# Stepwise mutation of a nanobody against a Chloroflexota Hpt domain-containing protein

The target was an Hpt domain-containing protein from a Chloroflexota bacterium.

Target sequence: MTDPIDAAVFAALVEMTGGEIDFVDELVDTYLEDGRNQLDAMRAAVAAEDDRSLGRAAHSLKSGSLNVGAMGLGELCRALEEAARSGSVPDASERVAAIDAGFDGARRELLAEREHRAPR

Starting nanobody, numbered sequentially: QVQLVETGGGSVQAGDSLTLSCAASERLALNFELGWYRQVPGKEREPVAALNLLNDRENYADSVEGRFTISRDNAKNTMYLRMSSLKPEDTAVYYCAAIRLRRSRPSEVYWGQGTQVTVSS

The predicted pose of the binder on its target:
């Protein structure tokens, strides 16, 4: 039970835009581009043992993920953010790898949803 | 039409702290960036801090980094600028802005009325 995207949350996002699909696609593209950048930042922060930078990257990906409906990914990011704030991040590399996998799943579902809607 | 109202300006001494508030008339869409700008008479309005609503990323001008913090309270449709370690050169009219970012269209910008901050040495 780990749907990459919560359908009700995503539907609420679409409704907030008044059903403007171009606008939804712009938000999704922004989320995906920023998410890749935050994953790079997380990996760099782990390598540098920089908990503060790790926490900031986790916070940003968490916020974006919750807005598009990637709730499981958001929870992984929340847990990493809290660990970074406490100054002890056991298994930091393993946590980032799980976030990376969750982001890939969310990306695939978001893009698949877009492709399913697009008339050809 | 989005309306923004700043509060919290005033006169303080160097080294003091001050928090500005910016209340929006409605909940803003996730493609907005919220910002604080400031203007000294005879100069152009300059960016101070910004907050991206989609991902909560913050950006600060070099002159205020480490001293100022932007934040928001979504339940109140309000953003804040907490200013610490204030200096006489921070004296300006501070404006909040909501900027709707668009890929293929010009950005739409909504401004508040401005609030004066004066820092005495």
């Amino acid at each position: 039970m780990t749907d990459p995207i919560d359908a009700a949350v995503f539907a609420a996002l679409v409704e907030m835009t008044g059903g403007e699909i171009d606008f939804v696609d712009e938000l999704v593209d922004t989320y995906l581009e920023d998410g890749r950048n935050q994953l790079d930042a997380m990996r760099a922060a782990v390598a540098a043992e920089d908990d503060r930078s790790l926490g900031r990257a986790a916070h940003s990906l968490k916020s974006g993920s919750l807005n598009v409906g990637a709730m499981g990914l958001g929870e992984l990011c929340r847990a990493l953010e809290e660990a970074a704030r406490s100054g002890s991040v056991p298994d930091a590399s393993e946590r980032v790898a799980a976030i990376d996998a969750g982001f890939d799943g969310a990306r695939r579902e978001l893009l698949a949803e877009r492709e399913h809607r697009a008339p050809r | 039409q989005v309306q923004l109202v700043e509060t919290g300006g005033g006169s303080v001494q160097a080294g003091d702290s001050l928090t500005l508030s910016c209340a929006a008339s409605e909940r803003l869409a996730l493609n907005f960036e919220l910002g604080w700008y400031r203007q000294v008479p005879g100069k152009e309005r300059e960016p101070v801090a910004a907050l991206n609503l989609l991902n909560d990323r913050e950006n600060y001008a070099d002159s205020v980094e480490g001293r100022f913090t932007i934040s928001r309270d979504n339940a109140k449709n309000t953003m804040y600028l907490r200013m610490s370690s204030l200096k006489p050169e921070d004296t300006a009219v501070y404006y909040c802005a909501a900027i709707r970012l668009r890929r293929s269209r010009p950005s739409e910008v909504y401004w508040g009325q401005g609030t004066q901050v004066t820092v005495s040495s």

All structures and binding effects described here were predicted by computation, not measured experimentally.

## 1. L54->I

The CDR2 mutation L54->I was predicted to bind worse than the starting nanobody and was dropped. L54 had rested against target T30 and Y31, with a backbone hydrogen bond to target N67. The mutant could not be placed reliably, so a poor fit of the β-branched isoleucine was only a possible explanation.

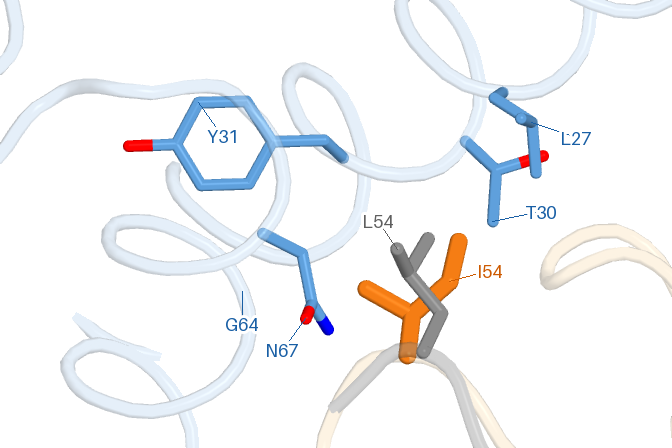
L54->I beside target L27, T30, Y31 and N67, with the old side chain gray, the new one orange and target residues blue. Each close-up shows one of several predicted models, with close polar atoms joined by dashes; the discussion ignores those that don't recur across predictions.

## 2. L30->N/D56->G

Predicted binding was also worse with L30->N/D56->G, and the starting design was kept. In CDR1, L30 had contacted target L27 and N67, while D56 in CDR2 had hydrogen-bonded to target H59 and S63. No dependable complex emerged, and the two effects could not be separated.

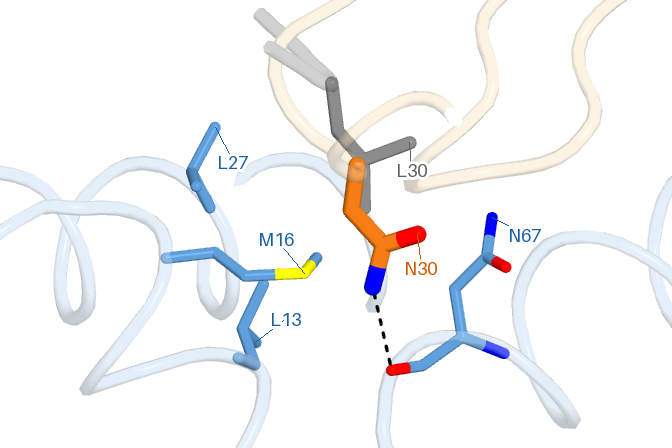
L30->N with target L13, M16, L27 and N67.

## 3. N31->W/N55->L

The N31->W/N55->L variant was predicted to bind far better and became the best design so far. In CDR1, N31 had touched only target F23, whereas tryptophan spanned M16, T17, F23 and L27, plausibly burying more of this largely nonpolar surface. In CDR2, L55 lay against target D34 without the former hydrogen bond. Neither mutation was tested alone.

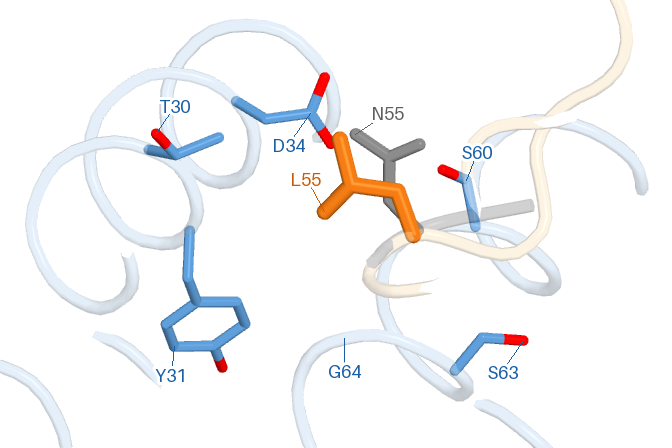
N55->L with target T30, Y31, D34 and S60.

## 4. W31->M

W31->M gave worse predicted binding, so tryptophan stayed. Methionine still reached target T17 and F23 but lost M16 and L27. A flexible hydrophobic chain apparently could not replace the broad indole ring.

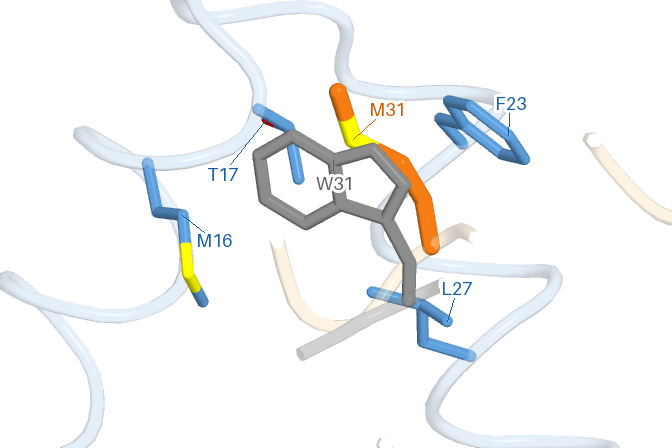
W31->M with target M16, T17, F23 and L27.

## 5. D56->T/R102->H

The D56->T/R102->H pair was predicted to bind far worse and was discarded. Binder position 56 lost its hydrogen bond to target H59. In CDR3, R102 had formed salt bridges with target E20, D22 and E26 and leaned on F23, but histidine only grazed E26. A shorter, mostly neutral side chain probably suited this acidic cluster poorly, although either mutation could have contributed.

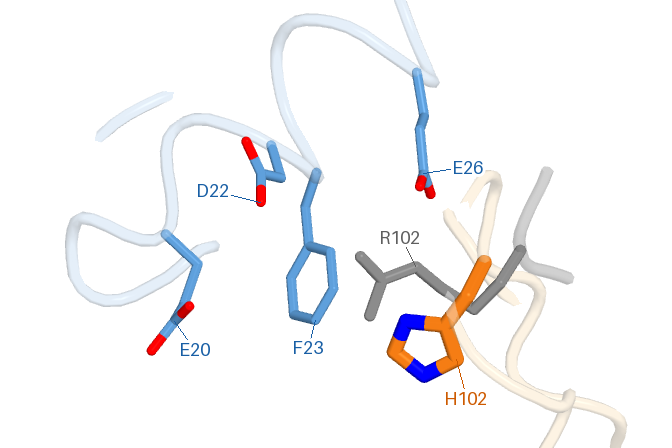
R102->H with target E20, D22, F23 and E26.

## 6. W31->I/L54->G

With W31->I/L54->G, the nanobody was predicted to bind far worse, and neither mutation was kept. W31 had covered the patch around target F23, and L54 had contacted target L27, T30 and N67. Shrinking both presumably removed much nonpolar packing, but the modelled complex was too uncertain to show this.

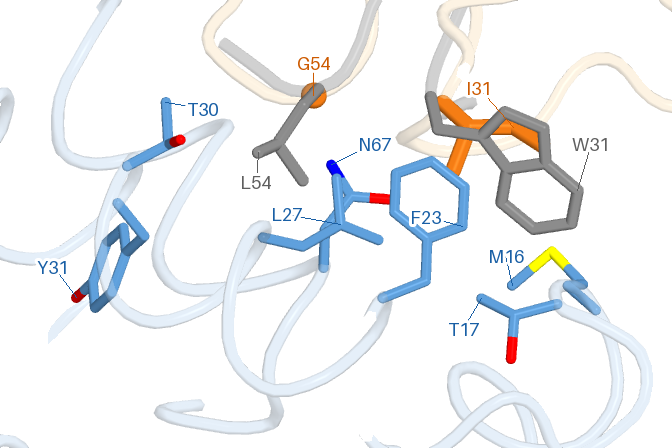
W31->I/L54->G with target M16, F23, L27, T30 and N67.

## 7. N52->R

N52->R was predicted to bind better and was carried forward. This CDR2 asparagine had made no consistent contact, and arginine only brushed target T30, which hardly explained the gain. Added positive charge near an acidic surface may have helped.

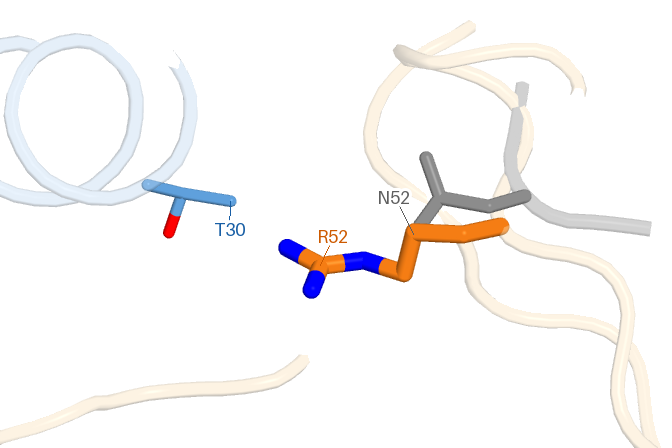
N52->R with target T30.

## 8. L28->I/N55 restored by L55->N

L28->I/L55->N, predicted to bind better, became the best design so far. Neither residue at CDR1 position 28 engaged the target steadily. The restored N55 hydrogen-bonded to target D34, while binder R52 gained a salt bridge to D34 and packing against target T30. Polar partners plausibly suited that carboxylate better than leucine did, though a contribution from I28 could not be excluded.

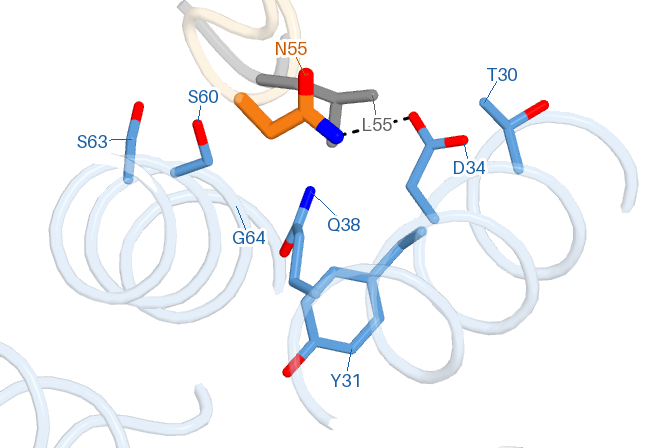
L55->N with target T30, Y31, D34 and S60.

## 9. L30->N/R102->E

Predicted binding was far worse after L30->N/R102->E, which was dropped. L30 had packed against target L13, M16 and N67, whereas asparagine offered only a hydrogen bond to N67. E102 still touched target F23 but lost the salt bridge to E20. Lost packing, charge repulsion or both may have been responsible.

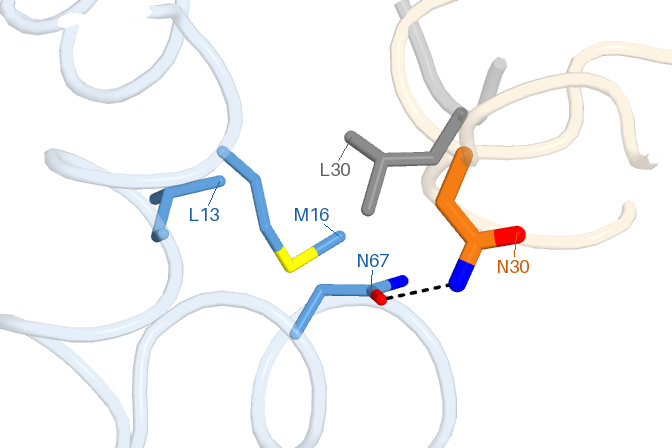
L30->N with target L13, M16 and N67.

## 10. R52->Y

The single mutant R52->Y was predicted to bind far worse, so arginine remained. Tyrosine preserved the contact with target T30 but not the salt bridge to D34, suggesting that charge mattered more than bulk here.

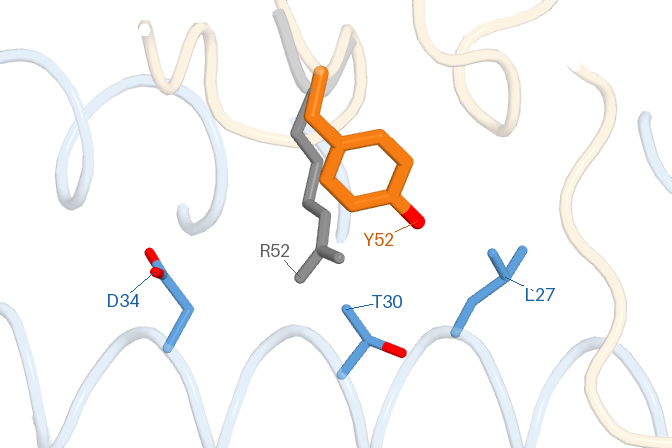
R52->Y with target L27, T30 and D34.

## 11. R52->K/R103->K

R52->K/R103->K was predicted to bind worse and was not adopted. K52 kept the salt bridge to target D34 but lost contact with T30. In CDR3, K103 retained the salt bridge to target E33 and the backbone hydrogen bond to E26, but lost packing against E26 and D29 and a hydrogen bond to T30. At one or both positions, arginine's broad guanidinium group seemed to supply more than charge.

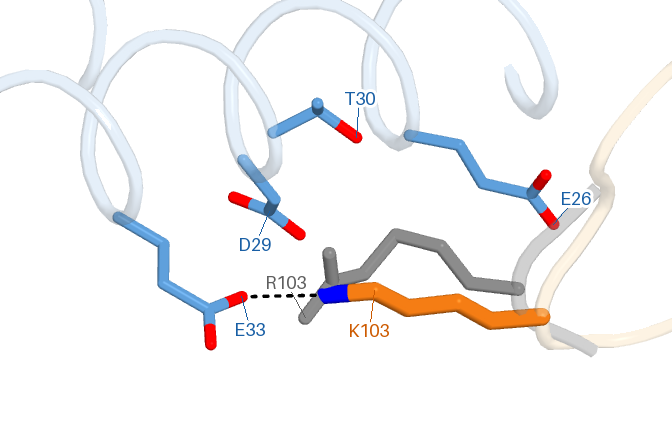
R103->K with target E26, D29, T30 and E33.

## 12. W31->N/R52->Y

For W31->N/R52->Y, the prediction was far worse binding, and the pair was discarded. It removed both the ring covering target M16, T17, F23 and L27 and the charge paired with target D34. The mutant's placement was too uncertain to assign new contacts.

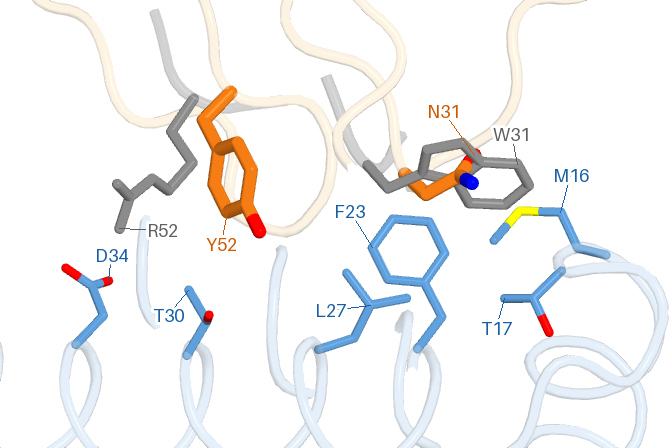
W31->N/R52->Y with target M16, T17, F23, L27, T30 and D34.

## 13. S104->Y

S104->Y was predicted to bind about as well as the best design so far, and serine was retained. This CDR3 mutation exchanged a hydrogen bond to target E26 for packing against it and a hydrogen bond to target D29. Binder D56 also lost contact with target S63, and the changes may have roughly cancelled.

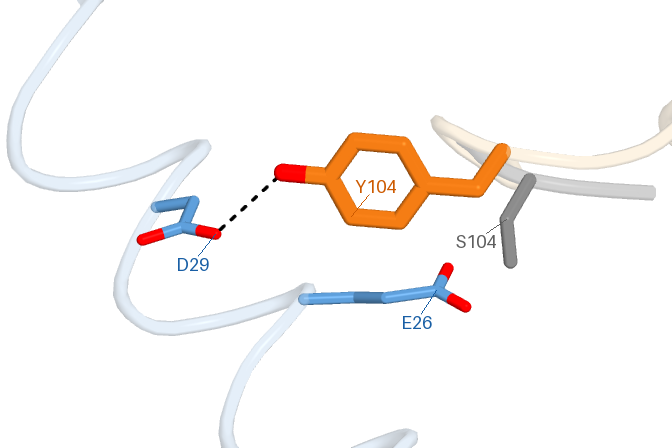
S104->Y with target E26 and D29.

## 14. R102->Y/R103->Y

The R102->Y/R103->Y variant was predicted to bind worse and was set aside. Y102 spread across target F23, E26, L27 and T30 but gave up the salt bridge to E20. Y103 held on to target E26 while losing D29, T30 and E33. The added aromatic packing apparently did not repay these losses.

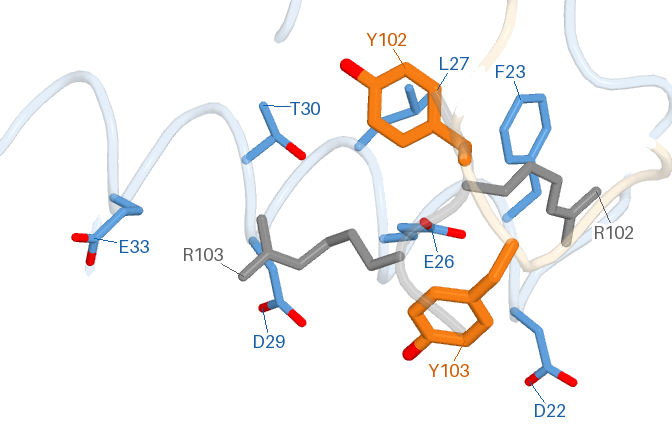
R102->Y/R103->Y with target F23, E26, L27, D29, T30 and E33.

## 15. R100->K

R100->K in CDR3 was predicted to bind better and was kept. Both side chains lay against target F23. Binder R102 gained packing against target E26, while binder R103 and D56 lost some of theirs. These shifts did not clearly explain the improvement.

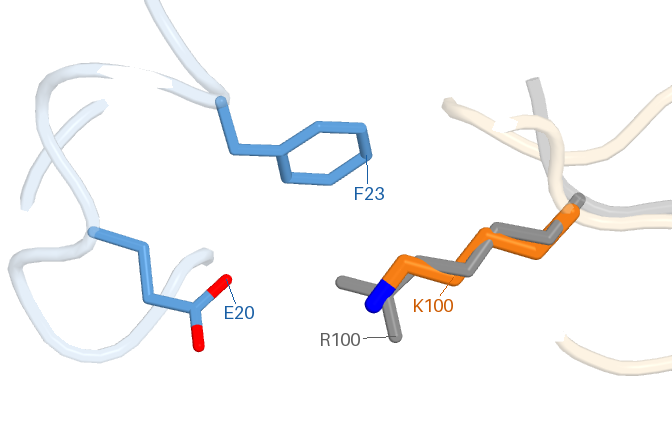
R100->K with target E20 and F23.

## 16. D56->S/R57->Q

D56->S/R57->Q led to worse predicted binding and was dropped. Serine hydrogen-bonded to target S63 instead of H59. Glutamine lost the R57 salt bridge to target D34 and only skimmed target Q38 and S60. Binder R102 also lost its bridge to target E20, so reduced charge pairing was a plausible cause.

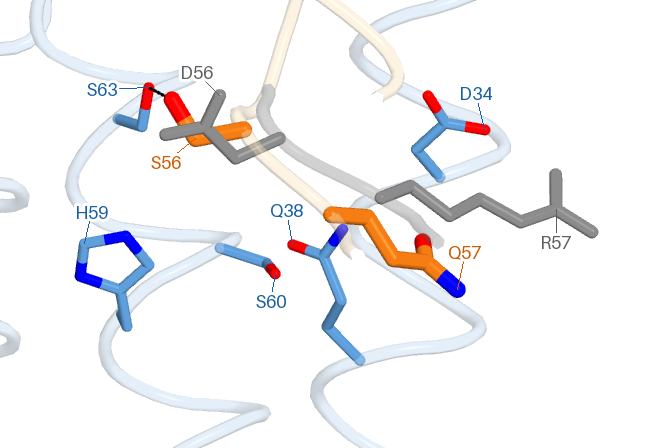
D56->S/R57->Q with target D34, Q38, H59, S60 and S63.

## Final design and target preferences

The best design overall came from step 15. It carried L28->I/N31->W/N52->R/R100->K and was predicted to bind far better than the starting nanobody, with a confidently modelled interface.

Final sequence: QVQLVETGGGSVQAGDSLTLSCAASERIALWFELGWYRQVPGKEREPVAALRLLNDRENYADSVEGRFTISRDNAKNTMYLRMSSLKPEDTAVYYCAAIKLRRSRPSEVYWGQGTQVTVSS

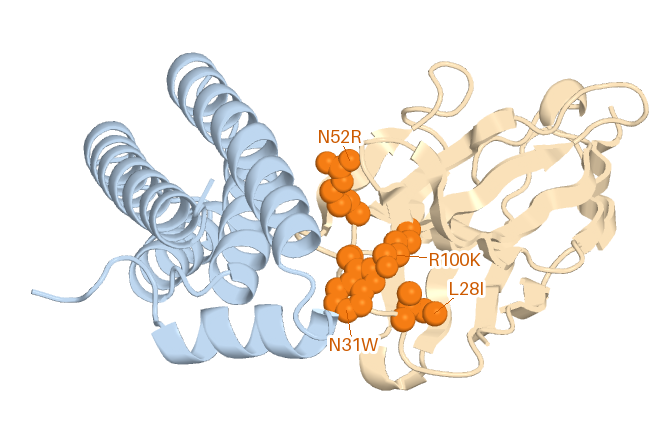
The final complex, with the target pale blue, the binder pale orange and side chains differing from the start as orange spheres.

The predictions favored hydrophobic side chains on the target's nonpolar helical surface: binder W31 across target M16, T17, F23 and L27, binder L30 against target L13 and M16, and binder L54 against target T30 and Y31.

Around these, they favored basic and polar residues. Binder R52, N55 and R57 converged on target D34, binder R102 met target E20, D22 and E26, and binder D56 paired with target H59. Lysine was preferred at binder position 100, arginine was retained at 103, and position 104 tolerated tyrosine.

The predictions disfavored methionine at binder position 31, isoleucine at 54 and tyrosine at 52. Paired mutations, which could not isolate either change, also argued against making binder position 30 polar or replacing D56, R57, R102 or R103.